# Mutating a nanobody against an Acinetobacter LprI-like protein

A tyrosine on a helix is the only aromatic residue of this site, standing among aliphatic side chains, scattered charges and largely polar loops. The target is a lysozyme inhibitor LprI-like N-terminal domain-containing protein from Acinetobacter.

Target sequence: MVIKIMKKSLFLSALFCSGTAFAVCNPNINQTDLNICTMNEYKKADQELNKVYAAYTVKLDHTRKSQVKAVQLNWIKYKDSDCKYEASAYEGGSIQSLILNSCLTKKTKLRTQELKAYLAEENL

Starting nanobody: EVQLVESGGGLVQPGRSLTLSCAASGFTVSNYVMGWYRQAPGKQRELVAAIYGGSTQYADSVKGRFTISRDNAKNSIYLQMNSLRPEDTALYYCAAFSLAEFKLYWGQGTQVTVSS

Backbone model:
């Protein structure tokens, strides 16, 4: 049985890793609006992830769809558990939810970039 | 470069007050979750107080006695510690948490000792 080694494609990744860490939400707004802003940033990141996931899985046969679904479910468990752990230092306060939502947003954006890279490879 | 410099620690008697200061450089304090942590000998580092936007948070053991504040013009945070107790004895650290990077930056610490 010949094991087919997947070709490593040259990815033209955007190298714009700017060092500017600007807050997406203005921290000087009232607490209610700040909580809404950070929750909406997470919802937006989650919606983009789901869009990219659907676009990627359309390219896959039945076996690979099943495999990547299992990976995604494990990643969801990891994301939720790790972000709860990271936010636990702020337990019992309003800053806890800001930390949690920011953690979830960051991990979700990173996962989306991984899936975009997979999708780009499938289109070659 | 992110830098945090604590000051204001010292030896004080129980029941007295002390103010800690933390001067930040390399970033704007209003954009970070700023906080004070403490570590007593043989114990793990624990959150004492945090501030972000209009929100503050305190450890239960210090509520009503300690107050965190932020001065954006001086790019600094403070911890007002009232009614100090021997169990408040610890090395106190200023910390800055970047929500964008999800990374925690530490100062070197300032010692507070509450003893007769």
């Amino acid at each position: 049985m010949v094991i087919k080694i997947m070709k490593k494609s040259l990815f033209l990744s955007a190298l714009f890793c700017s060092g500017t860490a600007f807050a997406v939400c203005n921290p000087n707004i009232n607490q209610t609006d700040l909580n809404i802003c950070t929750m909406n940033e997470y919802k937006k990141a989650d919606q983009e992830l789901n869009k990219v996931y659907a676009a990627y899985t359309v390219k896959l046969d039945h076996t690979r769809k099943s495999q990547v679904k299992a990976v995604q479910l494990n990643w969801i468990k990891y994301k939720d558990s790790d972000c709860k752990y990271e936010a636990s230092a702020y337990e019992g306060g309003s800053i806890q939810s800001l930390i949690l939502n920011s953690c979830l947003t960051k991990k979700t954006k990173l996962r989306t970039q991984e899936l975009k890279a997979y999708l780009a490879e499938e289109n070659l | 470069e992110v830098q945090l410099v604590e000051s204001g620690g010292g030896l004080v008697q129980p029941g007295r007050s002390l103010t800690l200061s933390c001067a930040a450089s390399g970033f704007t304090v209003s954009n970070y979750v700023m906080g004070w942590y403490r570590q007593a000998p043989g114990k793990q580092r624990e959150l004492v107080a945090a501030i972000y936007g209009g929100s503050t948070q305190y450890a239960d053991s210090v509520k009503g006695r300690f107050t965190i504040s932020r001065d954006n013009a001086k790019n600094s945070i403070y911890l007002q510690m009232n009614s100090l107790r021997p169990e408040d004895t610890a090395l106190y650290y200023c910390a800055a948490f970047s929500l964008a990077e999800f990374k925690l930056y530490w100062g070197q610490g300032t010692q507070v000792t509450v003893s007769s």

All structures and effects on binding are computational predictions, not measurements. Numbering runs sequentially along each chain, without an antibody scheme. Mutations are always in the binder, whose variable loops are CDR1 to CDR3, and the parent is the best design so far.

## S30→L and G54→F

These mutations add hydrophobic side chains to CDR1 and CDR2 of the starting design, which has no reliable placement on the target. Predicted binding is on par with the parent's. The variant cannot be placed either, and is set aside.

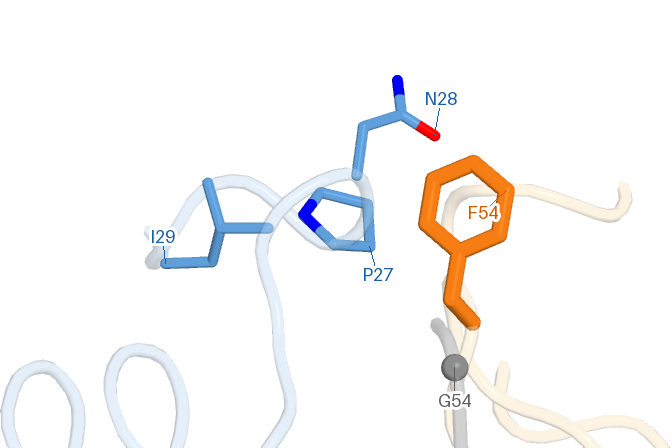
G54→F with target P27, N28 and I29 (old side chain gray, new one orange, target residues blue). In every panel, a dashed line is a polar contact in that particular model; a bond that most other predictions lack is treated as absent in the text.

## Y52→L and F102→W

CDR2 loses a ring and CDR3 gains a larger one, at positions without established contacts. The pair appears to leave predicted binding unchanged. The pose stays uncertain, and neither is kept.

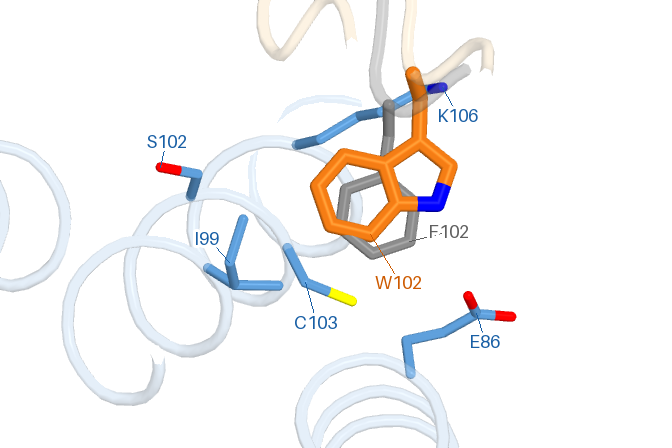
F102→W with target E86, I99, S102, C103 and K106.

## E101→M and F102→M

Flexible methionines replace two CDR3 residues whose partners are unknown. The affinity prediction comes back flat. There is still no dependable interface to interpret, and the parent stays.

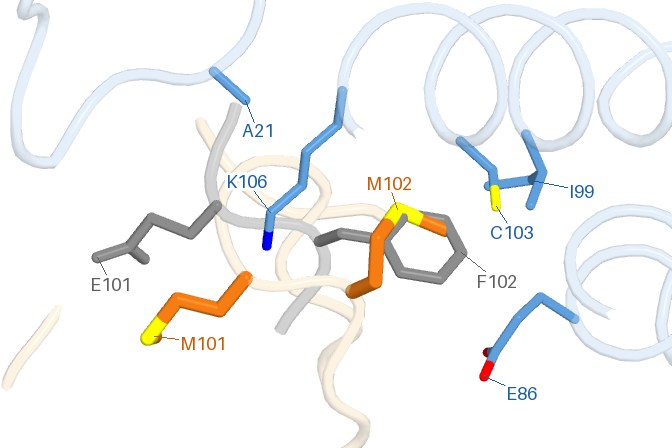
E101→M and F102→M with target E86, I99, C103 and K106.

## I51→F and L99→S

CDR2 gains bulk and CDR3 loses a leucine, again without known contacts. Together they are a setback for predicted binding and are dropped. Neither model is reliable enough to say why.

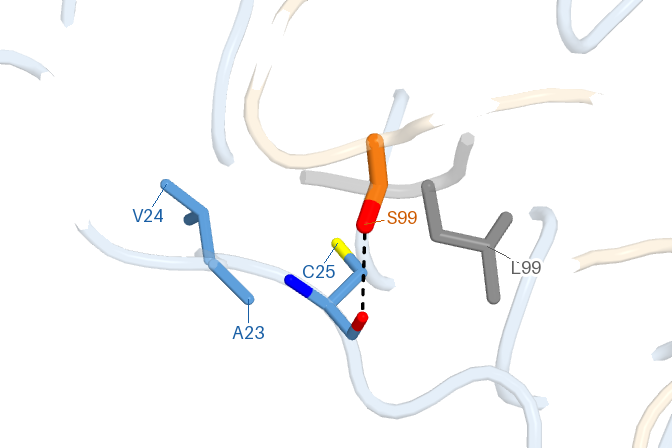
L99→S with target A23, V24 and C25, the old binder overlaid on the new pose.

## Y52→V and S55→L

Two CDR2 residues with no defined partners become aliphatic. With these introduced, predicted affinity rises, and the variant becomes the parent.

A credible pose emerges: V52 rests against target P27, L34 and I95, while L55 grazes target N35, S94, I95 and L98. Aliphatic side chains plausibly suit this largely hydrophobic patch, though neither mutation can be credited alone.

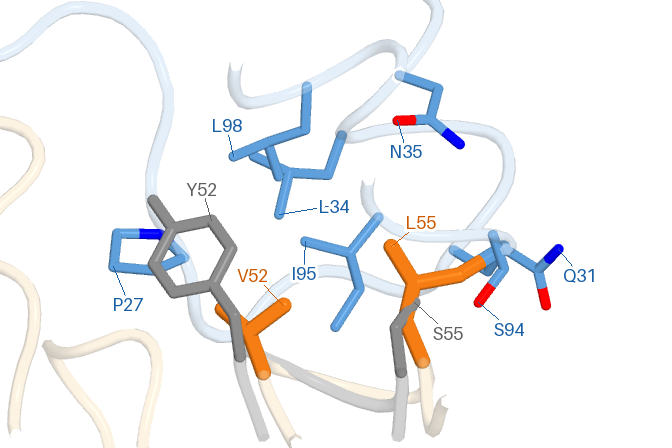
Y52→V and S55→L with target P27, L34, I95 and L98.

## G54→R, F102→I and L104→R

In the parent, F102 lies against target E86, I99, S102, C103 and K106, while G54 and L104 make no lasting contact. The variant's predicted affinity increases, and all three mutations carry forward.

R104 forms a salt bridge with target E86 and a hydrogen bond to target Y90, the site's tyrosine. I102 retains every neighbour but I99, and R54 brushes target Q31 and T32. Binder A50, V52 and F97 gain packing against target Y90, L98 and E86, respectively. Arginine's reach and charge make R104 a likely contributor, although its effect is not isolated.

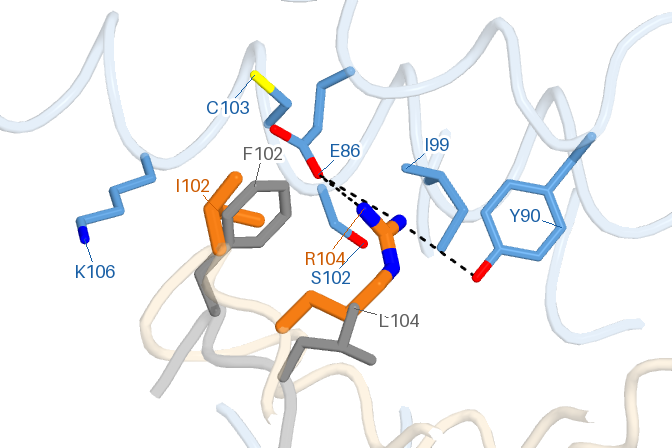
F102→I and L104→R with target E86, Y90, S102 and K106.

## R54→L and Q57→L

In CDR2, R54 only skims the target, whereas Q57 hydrogen-bonds to the backbone of target Y90, S94 and I95. Predicted binding is far weaker than the parent's, and the variant is discarded. No reliable pose remains, perhaps because leucine cannot supply glutamine's hydrogen bonds.

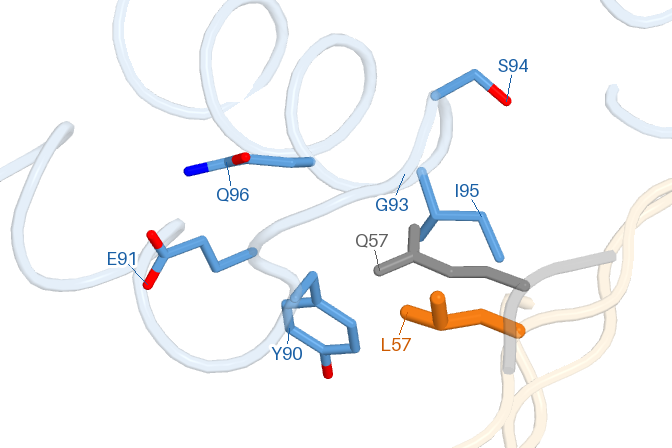
Q57→L with target Y90, G93, S94 and I95.

## E101→W and R104→Y

E101 bonds through its backbone to target K106, and R104 links target E86 and Y90. The mutations appear to impair modelled binding and are not kept.

W101 preserves the backbone bond, but Y104 hardly reaches either partner, and other packing on target E86 and Y90 disappears. Losing the charge pair is the likely cost.

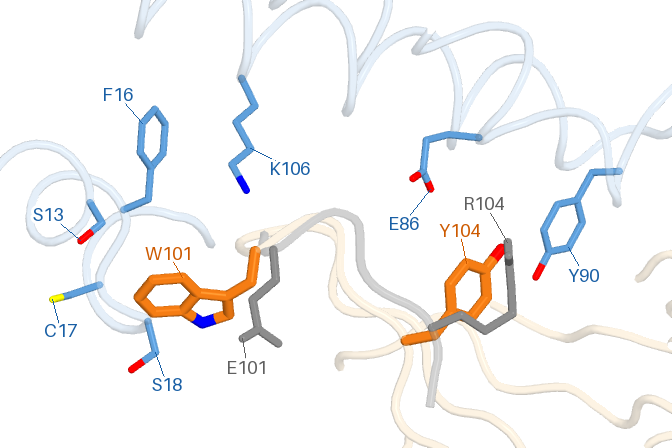
E101→W and R104→Y with target F16, E86, Y90 and K106.

## Q57→D and I102→F

Q57 holds the target backbone at Y90, S94 and I95, while I102 sits against target E86, S102, C103 and K106. The affinity prediction is sharply down, so the parent stays.

D57 bonds to target S94 and I95 but loses Y90, as does binder A50. F102 adds target I99. Aspartate may be too short to replace glutamine, though the larger ring could share the blame.

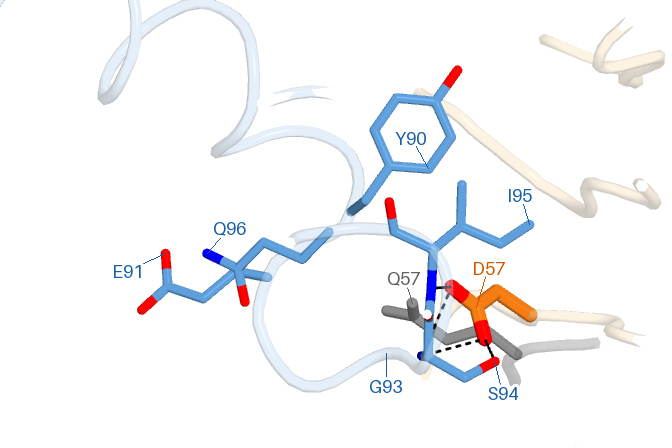
Q57→D with target Y90, G93, S94 and I95.

## V52→Y, G53→E and L99→M

V52 contacts target P27, I95 and L98, G53 grazes target P27, and L99 meets target L98. The trio is a setback for predicted binding and is dropped.

Y52 lies against target L34 and L98, E53 presses on target P27, and M99 adds target S102. Binder S30 and N31 lose their hydrogen bonds to target N28, possibly because replacing glycine shifts the loops.

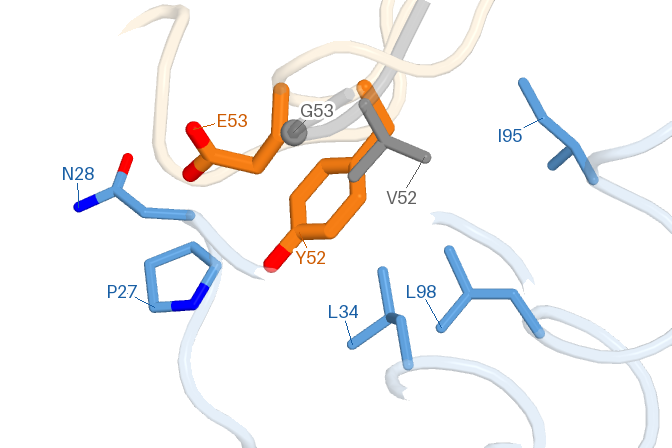
V52→Y and G53→E with target P27, N28, L34 and L98.

## N31→T and V52→Y

N31, in CDR1, hydrogen-bonds to target N28, and V52 touches target P27, I95 and L98. With both mutations introduced, predicted affinity rises, giving a new parent.

T31 makes no stable contact, while Y52 covers target P27, L34 and L98. Binder R54 now bonds to the backbone of target N28, and binder L55 meets target Q31. These gains may outweigh the lost CDR1 bonds. Tyrosine 52 features in both a losing and a winning variant, so the accompanying mutations matter.

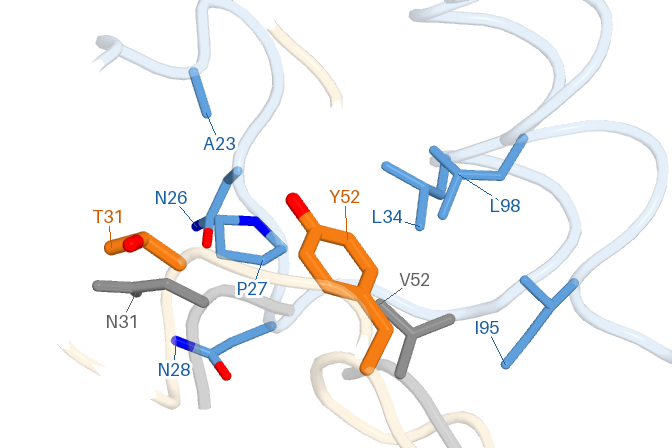
N31→T and V52→Y with target P27, N28, L34 and L98.

## A100→Q and R104→G

In CDR3, A100 bonds through its backbone to target K106, and R104 engages target E86 and Y90. The variant's predicted affinity decreases greatly, and it is rejected. Q100 keeps the backbone bond, but G104 has no steady partner, which again suggests that the arginine matters.

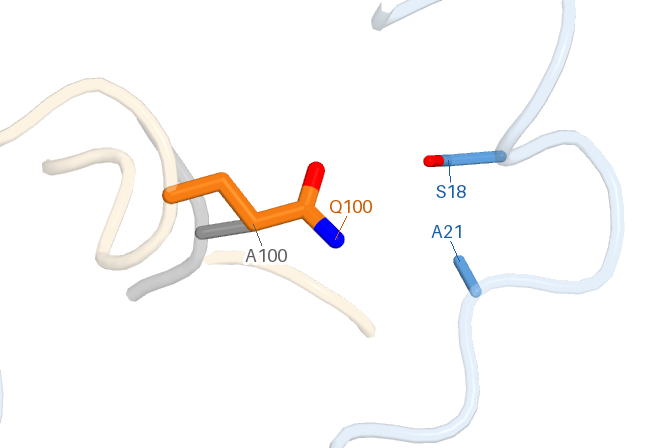
A100→Q with target S18 and A21.

## L55→D and I102→F

L55 leans on target Q31 and I95, and I102 on target E86, S102, C103 and K106. Predicted binding is much weaker than that of the parent, which stays.

F102 has the same neighbours. D55 gains a hydrogen bond to target S94 but loses target I95, as does binder V33. A carboxylate probably suits this hydrophobic spot poorly, although phenylalanine may also contribute.

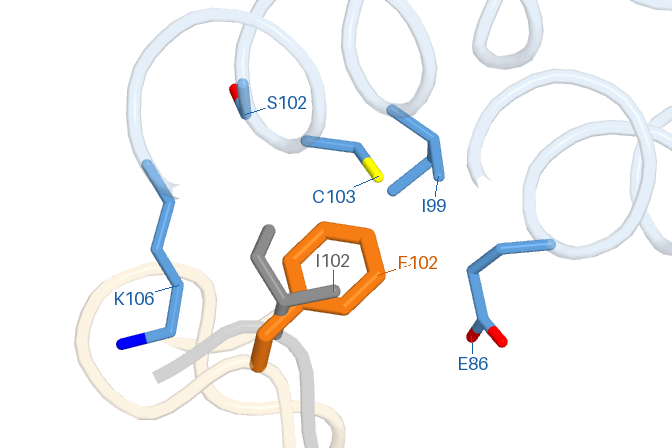
I102→F with target E86, S102, C103 and K106.

## L55→Y and A100→N

L55 touches target Q31 and I95, and A100's backbone bonds to target K106. The pair appears to impair computed binding and is left behind.

N100 retains its bond. Y55 reaches target P27 and L34 and bonds to the backbone of target I29 and Q31, but leaves I95, while binder Y52 loses target L34. New contacts may not repay those they displace.

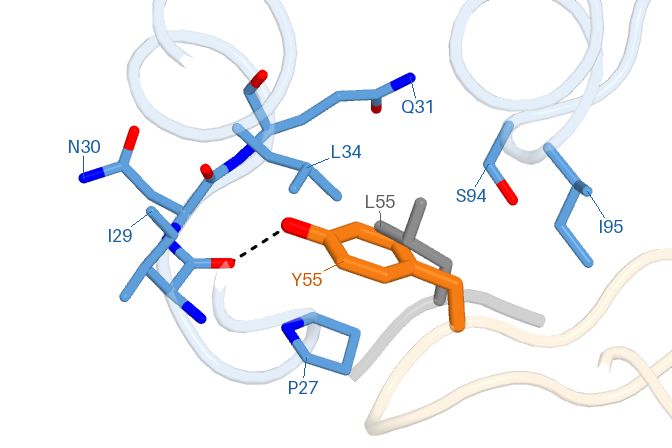
L55→Y with target P27, I29, Q31, L34 and I95.

## A50→D and I102→L

A50, in CDR2, sits against target Y90, and I102 against target E86, S102, C103 and K106. The affinity prediction drops steeply, and neither mutation is kept. The pose becomes uncertain. Burying a charge against the tyrosine ring could be responsible, as could leucine's different branching.

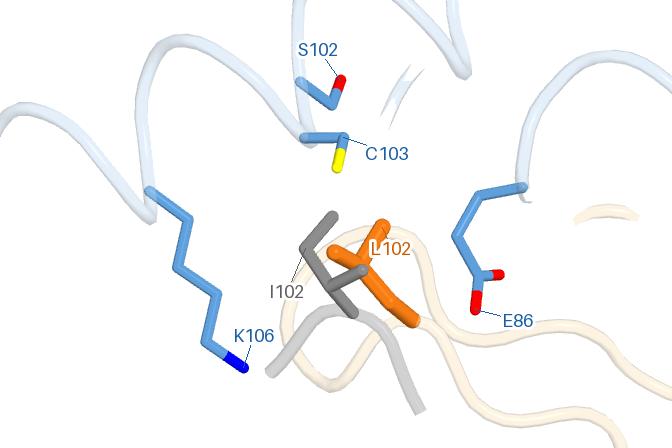
I102→L with target E86, S102, C103 and K106.

## A50→Q, Q57→R and R104→K

All three original residues contact target Y90. Their replacement is a major setback for predicted binding, and the parent stands. No trustworthy pose remains. Longer side chains at 50 and 57 may crowd the tyrosine, and lysine keeps arginine's charge without its hydrogen-bonding geometry.

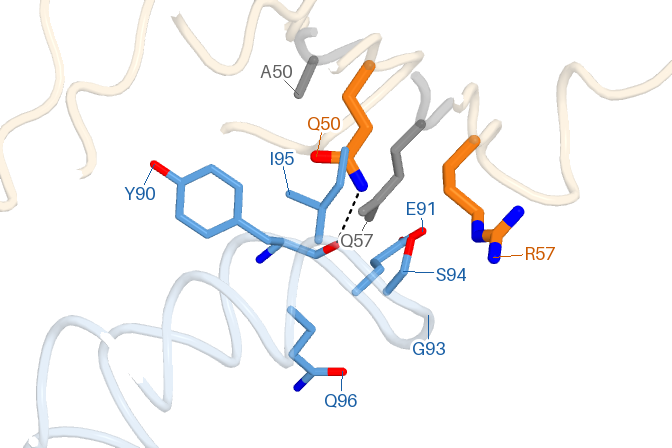
A50→Q and Q57→R with target Y90, G93, S94 and I95.

## G53→A and T56→N

In CDR2, G53 lightly touches target P27 and N28, and T56's backbone bonds to target S94. With these mutations, predicted affinity falls, so neither carries forward.

A53 rests on target P27, and N56 keeps the bond. The contacts do not explain the loss, though the loop may need glycine's flexibility.

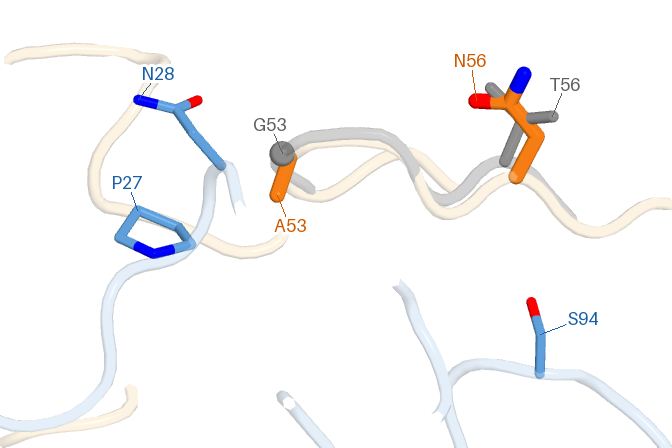
G53→A and T56→N with target P27, N28 and S94.

## The resulting design

The best design overall is the N31→T, V52→Y variant, predicted to bind far better than the start, with a confidently modelled interface. Its net mutations are N31→T, G54→R, S55→L, F102→I and L104→R.

Final sequence: EVQLVESGGGLVQPGRSLTLSCAASGFTVSTYVMGWYRQAPGKQRELVAAIYGRLTQYADSVKGRFTISRDNAKNSIYLQMNSLRPEDTALYYCAAFSLAEIKRYWGQGTQVTVSS

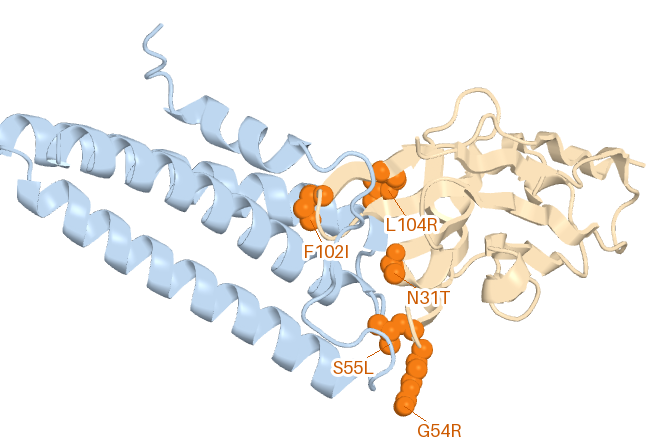
The final complex, with the target pale blue, the binder pale orange and side chains differing from the start as orange spheres.

## What this target wants

Around target Y90, the predictions favor nonpolar packing from binder V33, L47 and a small A50. They favor glutamine at binder position 57 to bond with the target backbone, and arginine at 104 to link target E86 and Y90.

On the hydrophobic patch of target P27, L34, I95 and L98, they favor binder Y52, L55 and L99. Nearby, binder R54 bonds to the backbone of target N28, while in CDR3 a compact I102 fits beside target C103 and K106.

Because mutations come in groups, the warnings remain inferences. The predictions argue against aspartate at binder positions 50, 55 or 57, a ring at 55 or 102, any replacement tried for G53, and giving up Q57 or R104.